Client: A glutamate beside a patch of hydrophobic side chains marks this site on chorismate mutase, and I have an antibody Fv aimed at it.

The target is: MPDDIGVISMVTKAVRGAIKVEDNRAMLIQEASIRLMKELITRNSIAEMDVVSIIFSITKDLTRLNPATSLRSIGFHEIPLFCVQEAFIEGQHSRIIRVLLTFNADEEKTPQPVYLNGAEILRPDLTA

The starting Fv is: VH: QVQLLESGAVLARPGTSVKISCKASGFRFTSSTFHWVKQRPGQGLEWIGGNDQYSGETMYDPKFQGRVTITADTSTSTVFMELSSLRSEDTAVYYCARTGYLFDAYWGQGTLVTVSS VL: DIQMTQSPSSLSASVGDRVTITCKASQDVGIYLSWYQQKPEKAPKSLIYYIKFLADGVPSRFSGSGSGTDYTLTISSLQPEDFATYYCLQLYSPPLTFGGGTKVEIK

A model of the two together, with the target as the first chain:
């Protein structure tokens, strides 16, 4: 039956997302990080126990808070969290948090990427 | 599916103790903070204490300090609350609740404790 | 201890009304402010966390806001299923403390 296939066919998938932060302030970086994670999890129906790892990148103009460390302190325990600085390229968009969320899901799941608050310009090929 | 299943209702005499349980499923037990919340009939919600499974830290509201013990058994994914020296004002529903990485609280169904002389 | 003062303690409203409930903290609690809904004889249900984020399954007519020590829950167009008691909770510092609750009743 279909339900048996879902249980048997769990595979590792990944989804990307990004959000533009209004300003380089710790509270705004934390709020943006929470919003991005909430949207990724809800839009992809990801159960907490299925999350494998979360990797953030931030542009160099975001210096007041590390999204990974701050999220660990508020409830993202035990999930591997990393944050890297995005490589600087002249002309790159400012104040961007990017994320790669790796999770276990049914084989047929199609990951739904999330681009918020001005980060939509990073993927103009995606509809809102 | 996240579930918190509490143990059944208790009828107790003043001066005795009660221990109630909260069995958890559908999430990472070791990445959770569990809370116990009291609600007397017709009254509001009152936080008793909590246990952070990641750090192992247990915290209590001073009003319950010395009378309450919150423990956990990771092998059975169960959190316990023991309340001693029971009084009539301890008659209440006791909820367990869990917060995880999004701070969405999931609540147990509640355990009615009735303390009568 | 951080005191949470919730107002009003009760209100009567009609279906379709805009309802506003406030919660005042004795100090700034940052983003660590949540809202819960409770119907009679039922466990509380998560409504809003981190001031303004809707919990799973919560309709968009609910919204939260706040700054400094003042926080607000708003129901933009009250529905029959929204008649309940609402609580705020600060999670900034133990002991965690609830507001006194606001009972929303049908007029």
């Amino acid at each position: 039956m279909p339900d048996d296939i879902g249980v048997i066919s769990m595979v590792t998938k990944a989804v990307r997302g990004a959000i533009k932060v209004e300003d380089n302030r710790a509270m705004l970086i934390q709020e943006a990080s929470i919003r991005l994670m909430k949207e990724l999890i809800t839009r992809n129906s990801i159960a907490e126990m299925d999350v494998v790892s979360i990797i953030f990148s931030i542009t160099k103009d975001l210096t007041r808070l590390n999204p990974a460390t701050s999220l660990r302190s508020i409830g993202f325990h035990e999930i591997p969290l990393f944050c890297v600085q995005e490589a600087f390229i002249e002309g790159q968009h400012s104040r961007i948090i990017r994320v790669l969320l790796t999770f276990n899901a049914d084989e047929e799941k199609t990951p739904q990427p999330v681009y918020l608050n001005g980060a939509e310009i990073l993927r103009p090929d995606l509809t809102a | 599916q996240v579930q918190l299943l509490e143990s059944g209702a208790v009828l107790a005499r003043p001066g005795t103790s009660v221990k109630i349980s909260c069995k958890a499923s559908g999430f990472r037990f070791t990445s959770s903070t569990f809370h116990w919340v009291k609600q007397r009939p017709g009254q509001g919600l009152e936080w008793i204490g909590g246990n952070d499974q990641y750090s192992g830290e247990t915290m209590y509201d001073p009003k319950f300090q010395g009378r309450v013990t919150i423990t956990a058994d990771t092998s059975t994914s169960t959190v316990f609350m023991e309340l001693s020296s029971l009084r009539s004002e301890d008659t209440a529903v006791y909820y367990c609740a869990r917060t995880g990485y999004l701070f969405d609280a999931y609540w147990g169904q509640g355990t009615l404790v009735t303390v009568s002389s | 201890d951080i005191q949470m003062t919730q107002s009003p303690s009760s209100l009567s409203a009609s279906v379709g009304d805009r309802v506003t409930i406030t919660c005042k903290a004795s100090q700034d609690v940052g983003i660590y402010l949540s809202w819960y809904q409770q119907k009679p004889e039922k466990a509380p249900k998560s409504l809003i966390y981190y001031i303004k984020f809707l919990a799973d399954g919560v309709p968009s007519r609910f919204s939260g806001s706040g700054s400094g020590t003042d926080y607000t829950l708003t129901i933009s167009s009250l529905q029959p299923e929204d008649f309940a008691t609402y609580y705020c909770l600060q999670l900034y510092s133990p002991p965690l403390t609830f507001g006194g609750g606001t009972k929303v009743e049908i007029k």

How do they meet?

Consultant: All structures and effects on binding here are a model's informed guesses, not measurements. Numbered sequentially along each chain, that glutamate is target Glu48, which pairs with heavy-chain Arg98. Heavy-chain CDR-H3 rests against target Ile41, Val51 and Phe76, while the light chain covers target Ile74 and the helix bearing Glu31, Ile34 and Lys38.

Client: Is this binder improved by heavy-chain Thr30→Lys/Arg98→Tyr?

Consultant: It appears not; predicted binding worsens. Thr30 in CDR-H1 hydrogen-bonds to target Glu78, and Arg98 at the base of CDR-H3 supplies the salt bridge, which neutral tyrosine cannot form. The variant has no reliable pose, and either replacement could be responsible.

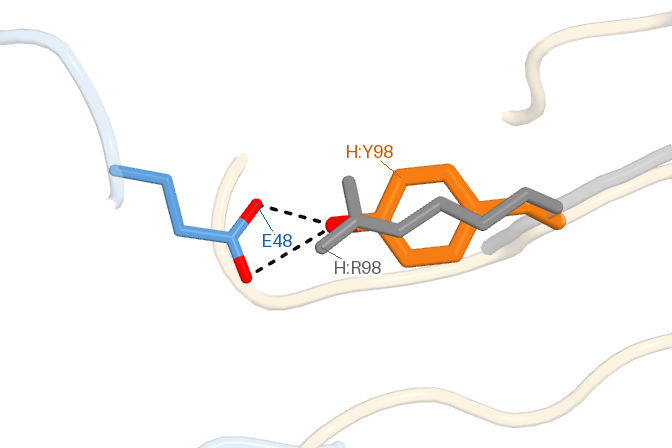
Heavy-chain Arg98→Tyr near target Glu48, with the old side chain gray, the new one orange and target residues blue. Throughout, dashed lines are the polar contacts of just the one model drawn; a bond that most other predictions lack is treated as absent in the text.

Client: Does heavy-chain Tyr54→Phe/Gly100→Asp with light-chain Ile31→Leu/Tyr32→Leu leave affinity intact?

Consultant: No, predicted affinity drops. Originally, heavy-chain Tyr54 lies against target His77 and Glu78, light-chain Ile31 against target Met27 and Gln30, and light-chain Tyr32 against target Ile74. Aspartate at heavy-chain 100 may be repelled by nearby target Glu48, but the new pose is too uncertain to tell.

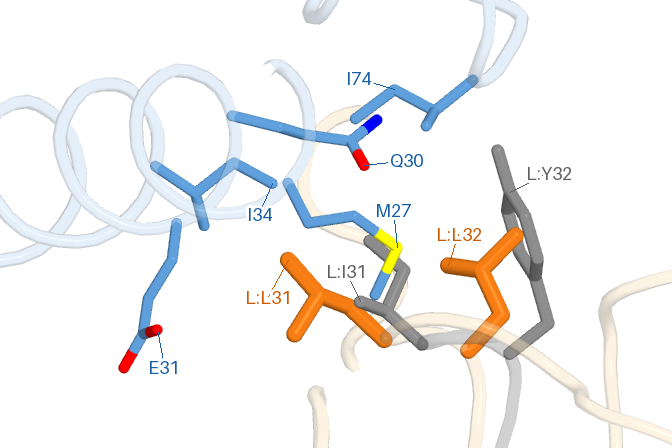
Light-chain Ile31→Leu/Tyr32→Leu with target Met27, Gln30, Glu31, Ile34 and Ile74.

Client: With heavy-chain Arg98→His alone, is binding tightened or loosened?

Consultant: Loosened, by the look of the prediction, with no dependable pose. Histidine is shorter than arginine and mostly uncharged at neutral pH, so pairing with target Glu48 probably takes both reach and positive charge.

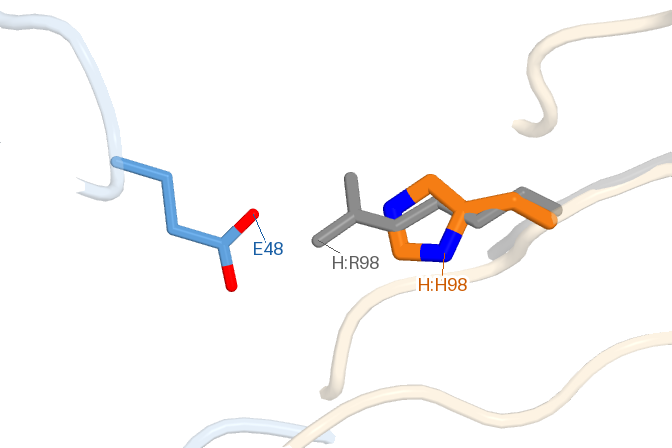
Heavy-chain Arg98→His, laid onto the earlier pose, near target Glu48.

Client: Which direction does binding move with heavy-chain Leu102→Phe and light-chain Asp56→Arg?

Consultant: Upward, as modelled, so this becomes the running best. Phe102 in CDR-H3 keeps leucine's contacts with target Ile41 and Phe76 and adds Ile46, Ala47, Glu48 and Val51. Light-chain Arg56 only brushes the target around Thr42, where aspartate had no lasting contact. The broad ring plausibly covers the hydrophobic patch better, though the two replacements are not separated.

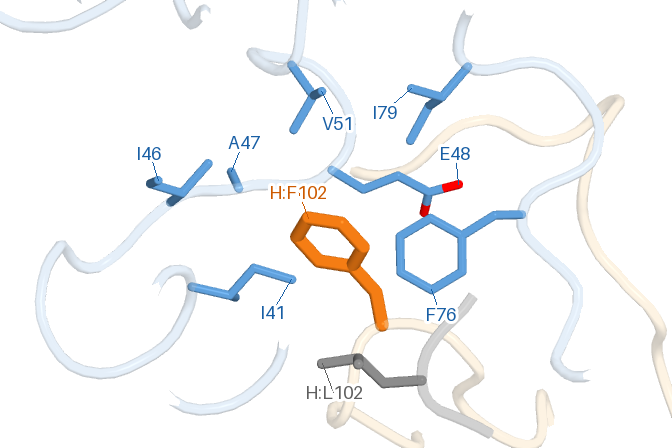
Heavy-chain Leu102→Phe among target Ile41, Ile46, Ala47, Glu48, Val51 and Phe76.

Client: Answer with up, down, or flat: how does the variant with heavy-chain Ser31→Gly and light-chain Tyr50→Val/Phe53→Trp/Arg56→Tyr affect binding?

Consultant: Up, in the prediction, and all four carry forward. In light-chain CDR-L2, Val50 gives up tyrosine's packing and backbone hydrogen bond at target Ile74, Trp53 lies along target Glu31, Ile34 and Arg35, and Tyr56 makes no persistent contact. Heavy-chain Gly31 only grazes target Glu78, where serine packed.

Meanwhile, heavy-chain Phe102 trades target Ile41 for Ile34, and heavy-chain Arg28 and Tyr101 gain hydrogen bonds to target Met49 and Glu48, respectively. The interface may settle better overall, but no single replacement can take the credit.

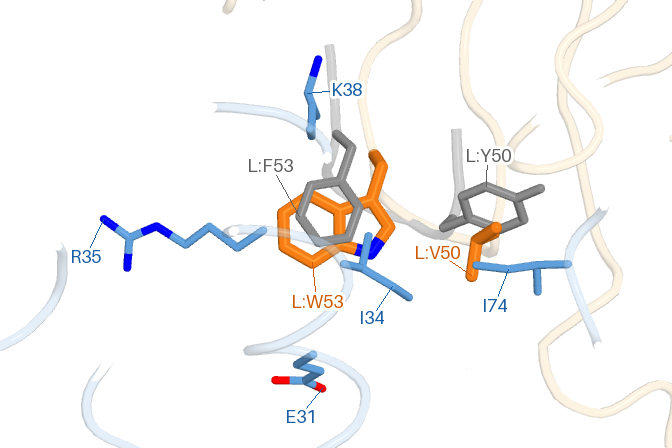
Light-chain Phe53→Trp/Tyr50→Val with target Glu31, Ile34, Arg35, Lys38 and Ile74.

Client: Is the running best improved by light-chain Val50→Tyr?

Consultant: It appears not; computed binding worsens. Valine scarcely reaches target Ile34, whereas tyrosine regains its packing and hydrogen bond at Ile74. However, heavy-chain Phe102 shifts back to target Ile41 and leaves Ile34 and Met37, and heavy-chain Arg28 loses its bond to target Met49. I infer that the bulky ring earns its own contacts at the expense of the heavy chain's fit.

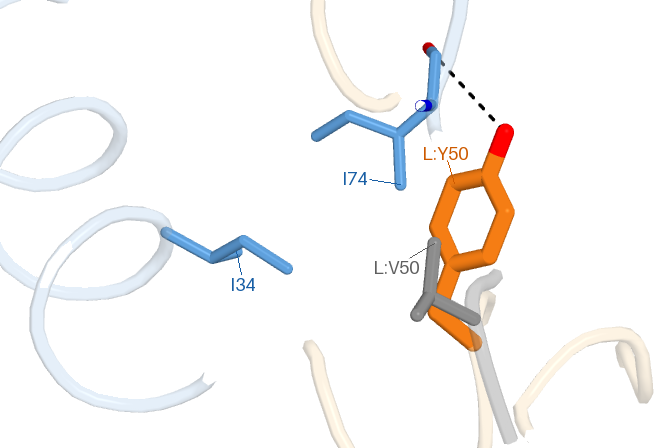
Light-chain Val50→Tyr beside target Ile34 and Ile74.

Client: Does heavy-chain Arg28→Met/Arg98→Asn preserve affinity?

Consultant: No, predicted affinity drops sharply. Arg28 in CDR-H1 hydrogen-bonds to the backbone of target Glu48, Met49 and Val51, which methionine's side chain cannot do, and asparagine cannot replace Arg98's salt bridge. Neither new residue holds the target. The pose shifts, and heavy-chain Phe102 loses its backbone bond to target Ile74.

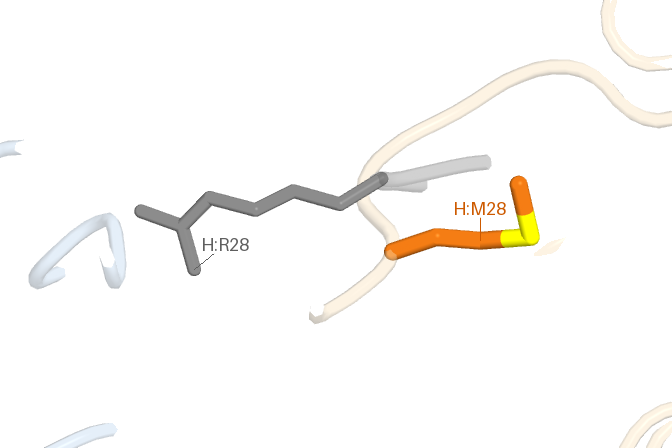
Heavy-chain Arg28→Met, with the old binder laid onto the new pose and no target residue close enough to draw.

Client: With heavy-chain Tyr101→Leu and light-chain Val50→Tyr, does binding tighten or loosen?

Consultant: It loosens greatly in the model, leaving no trustworthy pose. Heavy-chain Tyr101 packs against target Glu48, Val51 and Phe76, a mixed polar and hydrophobic surface that leucine may cover poorly. Light-chain Tyr50 is already unfavorable alone, so leucine's share is uncertain.

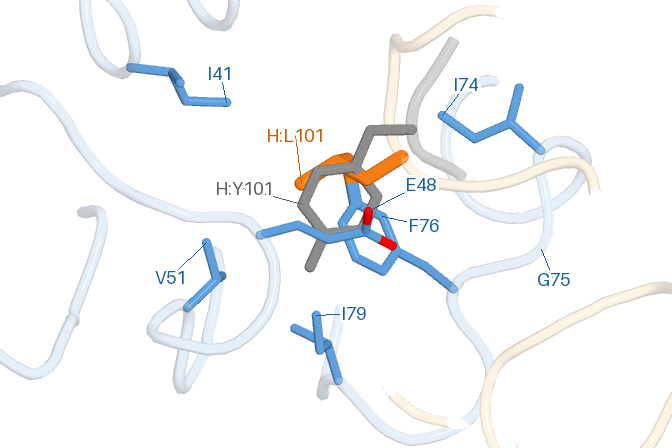
Heavy-chain Tyr101→Leu near target Glu48, Val51, Gly75 and Phe76.

Client: Which way does binding move with heavy-chain Phe102→Ile and light-chain Tyr56→Ile?

Consultant: Steeply downward, by prediction, and no convincing pose emerges. In the running best, Phe102 nestles among target Ile34, Met37, Lys38, Ile74 and Phe76. Isoleucine is smaller and branches next to the backbone, so it may fill that space badly. Since Tyr56 has no steady contact to lose, heavy-chain 102 is the likelier cause.

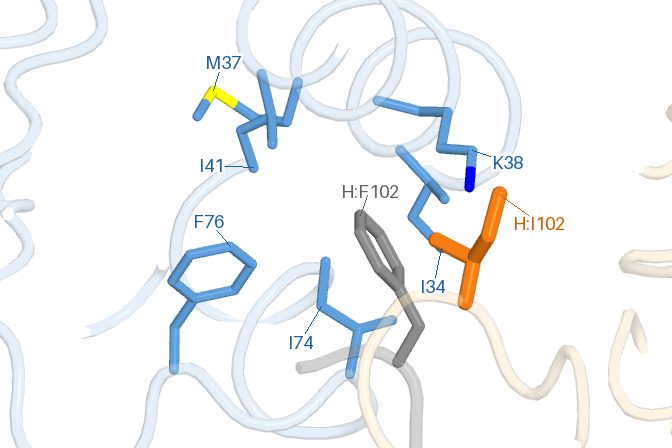
Heavy-chain Phe102→Ile among target Ile34, Met37, Lys38, Ile41, Ile74 and Phe76.

Client: Up, down, or flat for heavy-chain Arg28→Leu with light-chain Leu54→Tyr?

Consultant: Far down, as computed, with the pose unresolved. Leucine has no side-chain donors to replace Arg28's bonds to the target backbone. Light-chain Leu54 binds target Lys38 through its own backbone, which tyrosine could in principle also do. That points toward the lost arginine without proving it.

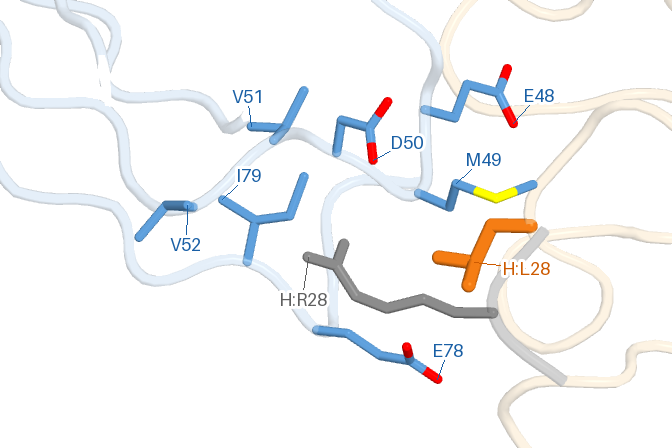
Heavy-chain Arg28→Leu near target Glu48, Met49, Asp50 and Val51.

Client: Is the binder improved by heavy-chain Arg28→Lys/Tyr101→His?

Consultant: It appears not; predicted binding is much worse, and the pose is unreliable. Lysine keeps the charge but lacks arginine's spread of donors for bridging backbone carbonyls. Histidine offers target Val51 and Phe76 a smaller, more polar ring. Either difference might matter.

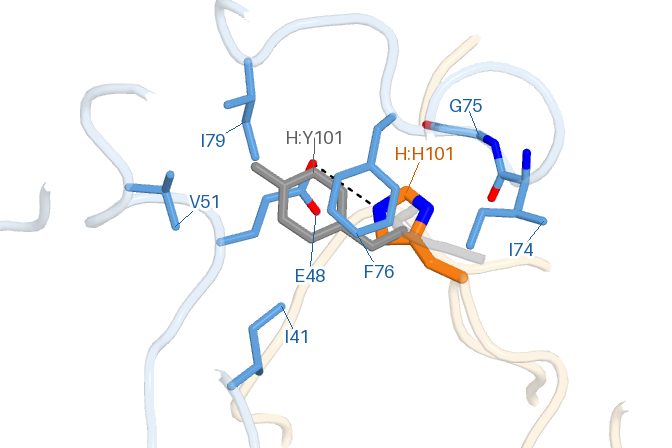
Heavy-chain Tyr101→His near target Glu48, Val51, Gly75 and Phe76.

Client: Does affinity stay intact with heavy-chain Phe27→Leu/Gly100→Tyr/Tyr101→Lys and light-chain Leu54→Asn?

Consultant: No, modelled affinity falls a long way. Heavy-chain Tyr100 hydrogen-bonds to target Glu48 and Lys101 forms a salt bridge with it, but the pose shifts. Heavy-chain Arg98 loses its own bridge, and Arg28 its bonds to target Met49 and Val51. Heavy-chain Leu27 and light-chain Asn54 also lose their predecessors' hold on target Met49 and Lys38, respectively. New partners for the glutamate seem to displace the existing network instead of adding to it.

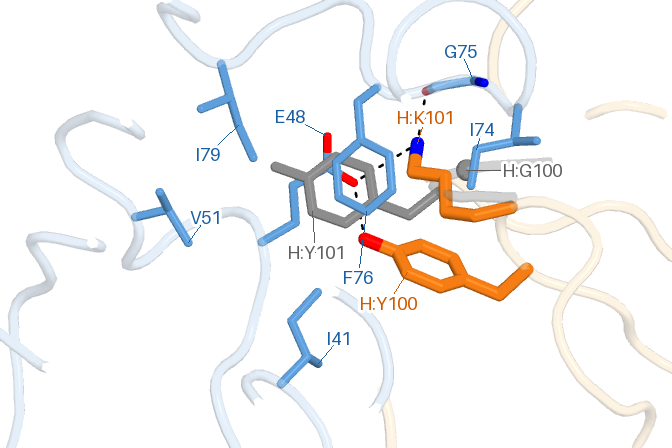
Heavy-chain Tyr101→Lys/Gly100→Tyr with target Glu48, Ile74, Gly75 and Phe76.

Client: With heavy-chain Phe103→Leu, is binding tightened or loosened?

Consultant: Tightened, going by the prediction, and this is the new running best. Phenylalanine rests on target Ile74 and Gly75; leucine still packs against Ile74 and adds a backbone-to-backbone hydrogen bond with it. Heavy-chain Phe102 also regains target Ile41. The smaller side chain probably lets CDR-H3 sit closer to the target loop.

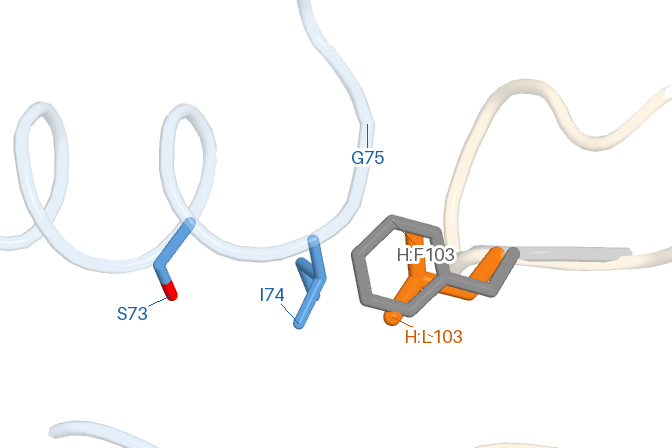
Heavy-chain Phe103→Leu beside target Ser73, Ile74 and Gly75.

Client: Which direction does binding move with light-chain Val50→Tyr/Trp53→Phe?

Consultant: Sharply downward, in the model. Tyr50 presses on target Ile34 and Ile74, which valine only skims, and Phe53 touches target Glu31 in place of tryptophan's contact with Lys38. Heavy-chain Phe102 loses both its packing and its backbone bond at target Ile74, suggesting again that tyrosine competes with CDR-H3.

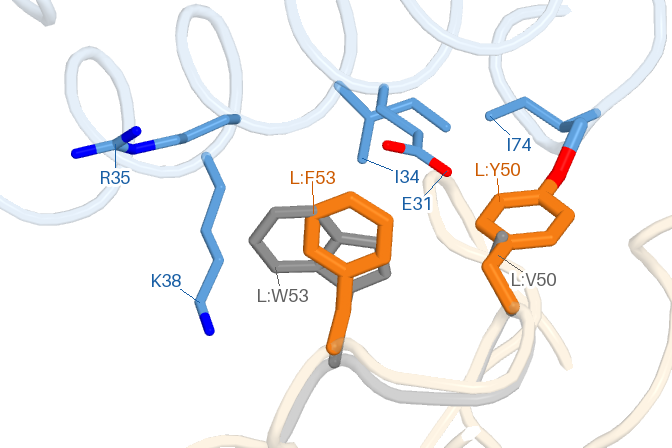
Light-chain Trp53→Phe/Val50→Tyr with target Glu31, Ile34, Arg35, Lys38 and Ile74.

Client: Up, down, or flat: how does light-chain Val50→Tyr alone affect the current running best?

Consultant: Far down, as predicted. There is no credible pose, so contacts cannot show why. Tyrosine is enough for a large loss even with light-chain Trp53 retained, and it costs more here than before, perhaps because heavy-chain Leu103 leaves less slack around target Ile74.

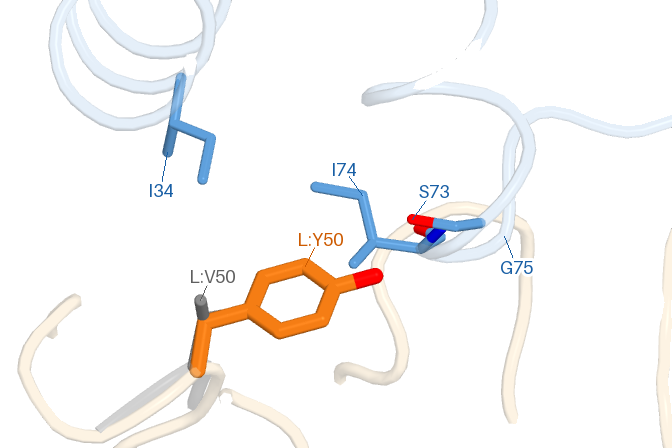
Light-chain Val50→Tyr, laid onto the earlier pose, near target Ile34, Ser73, Ile74 and Gly75.

Client: Which design comes out best overall?

Consultant: The one carrying heavy-chain Ser31→Gly/Leu102→Phe/Phe103→Leu and light-chain Tyr50→Val/Phe53→Trp/Asp56→Tyr. It is predicted to bind far better than the start, with a confidently modelled interface.

Its sequence is: VH: QVQLLESGAVLARPGTSVKISCKASGFRFTGSTFHWVKQRPGQGLEWIGGNDQYSGETMYDPKFQGRVTITADTSTSTVFMELSSLRSEDTAVYYCARTGYFLDAYWGQGTLVTVSS VL: DIQMTQSPSSLSASVGDRVTITCKASQDVGIYLSWYQQKPEKAPKSLIYVIKWLAYGVPSRFSGSGSGTDYTLTISSLQPEDFATYYCLQLYSPPLTFGGGTKVEIK

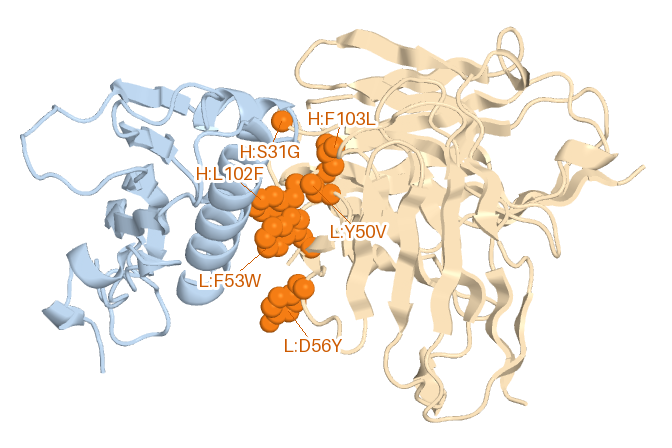
The whole final complex, with the target pale blue, the binder pale orange and side chains that differ from the start as orange spheres.

Client: What does this target want from a binder?

Consultant: The predictions favor arginine at heavy-chain 98 to pair with target Glu48, and phenylalanine at heavy-chain 102 to fill the patch around target Ile34, Met37, Ile41 and Phe76. They also favor keeping heavy-chain Arg28 on the backbone of target Met49 and Val51, and heavy-chain Tyr101 over target Glu48, Val51 and Phe76, although that evidence comes only from combined replacements. On the target helix, the best design uses light-chain Trp53 for broad packing, Lys52 to pair with Glu31, and Tyr49 and the Leu54 backbone to hydrogen-bond with Lys38.

Near target Ile74, the predictions favor modest hydrophobic side chains, leucine at heavy-chain 103 and valine at light-chain 50, which seem to leave room for CDR-H3's backbone hydrogen bonds. They disfavor tyrosine at light-chain 50, removing either heavy-chain arginine, and crowding target Glu48 with new partners that unseat the existing ones.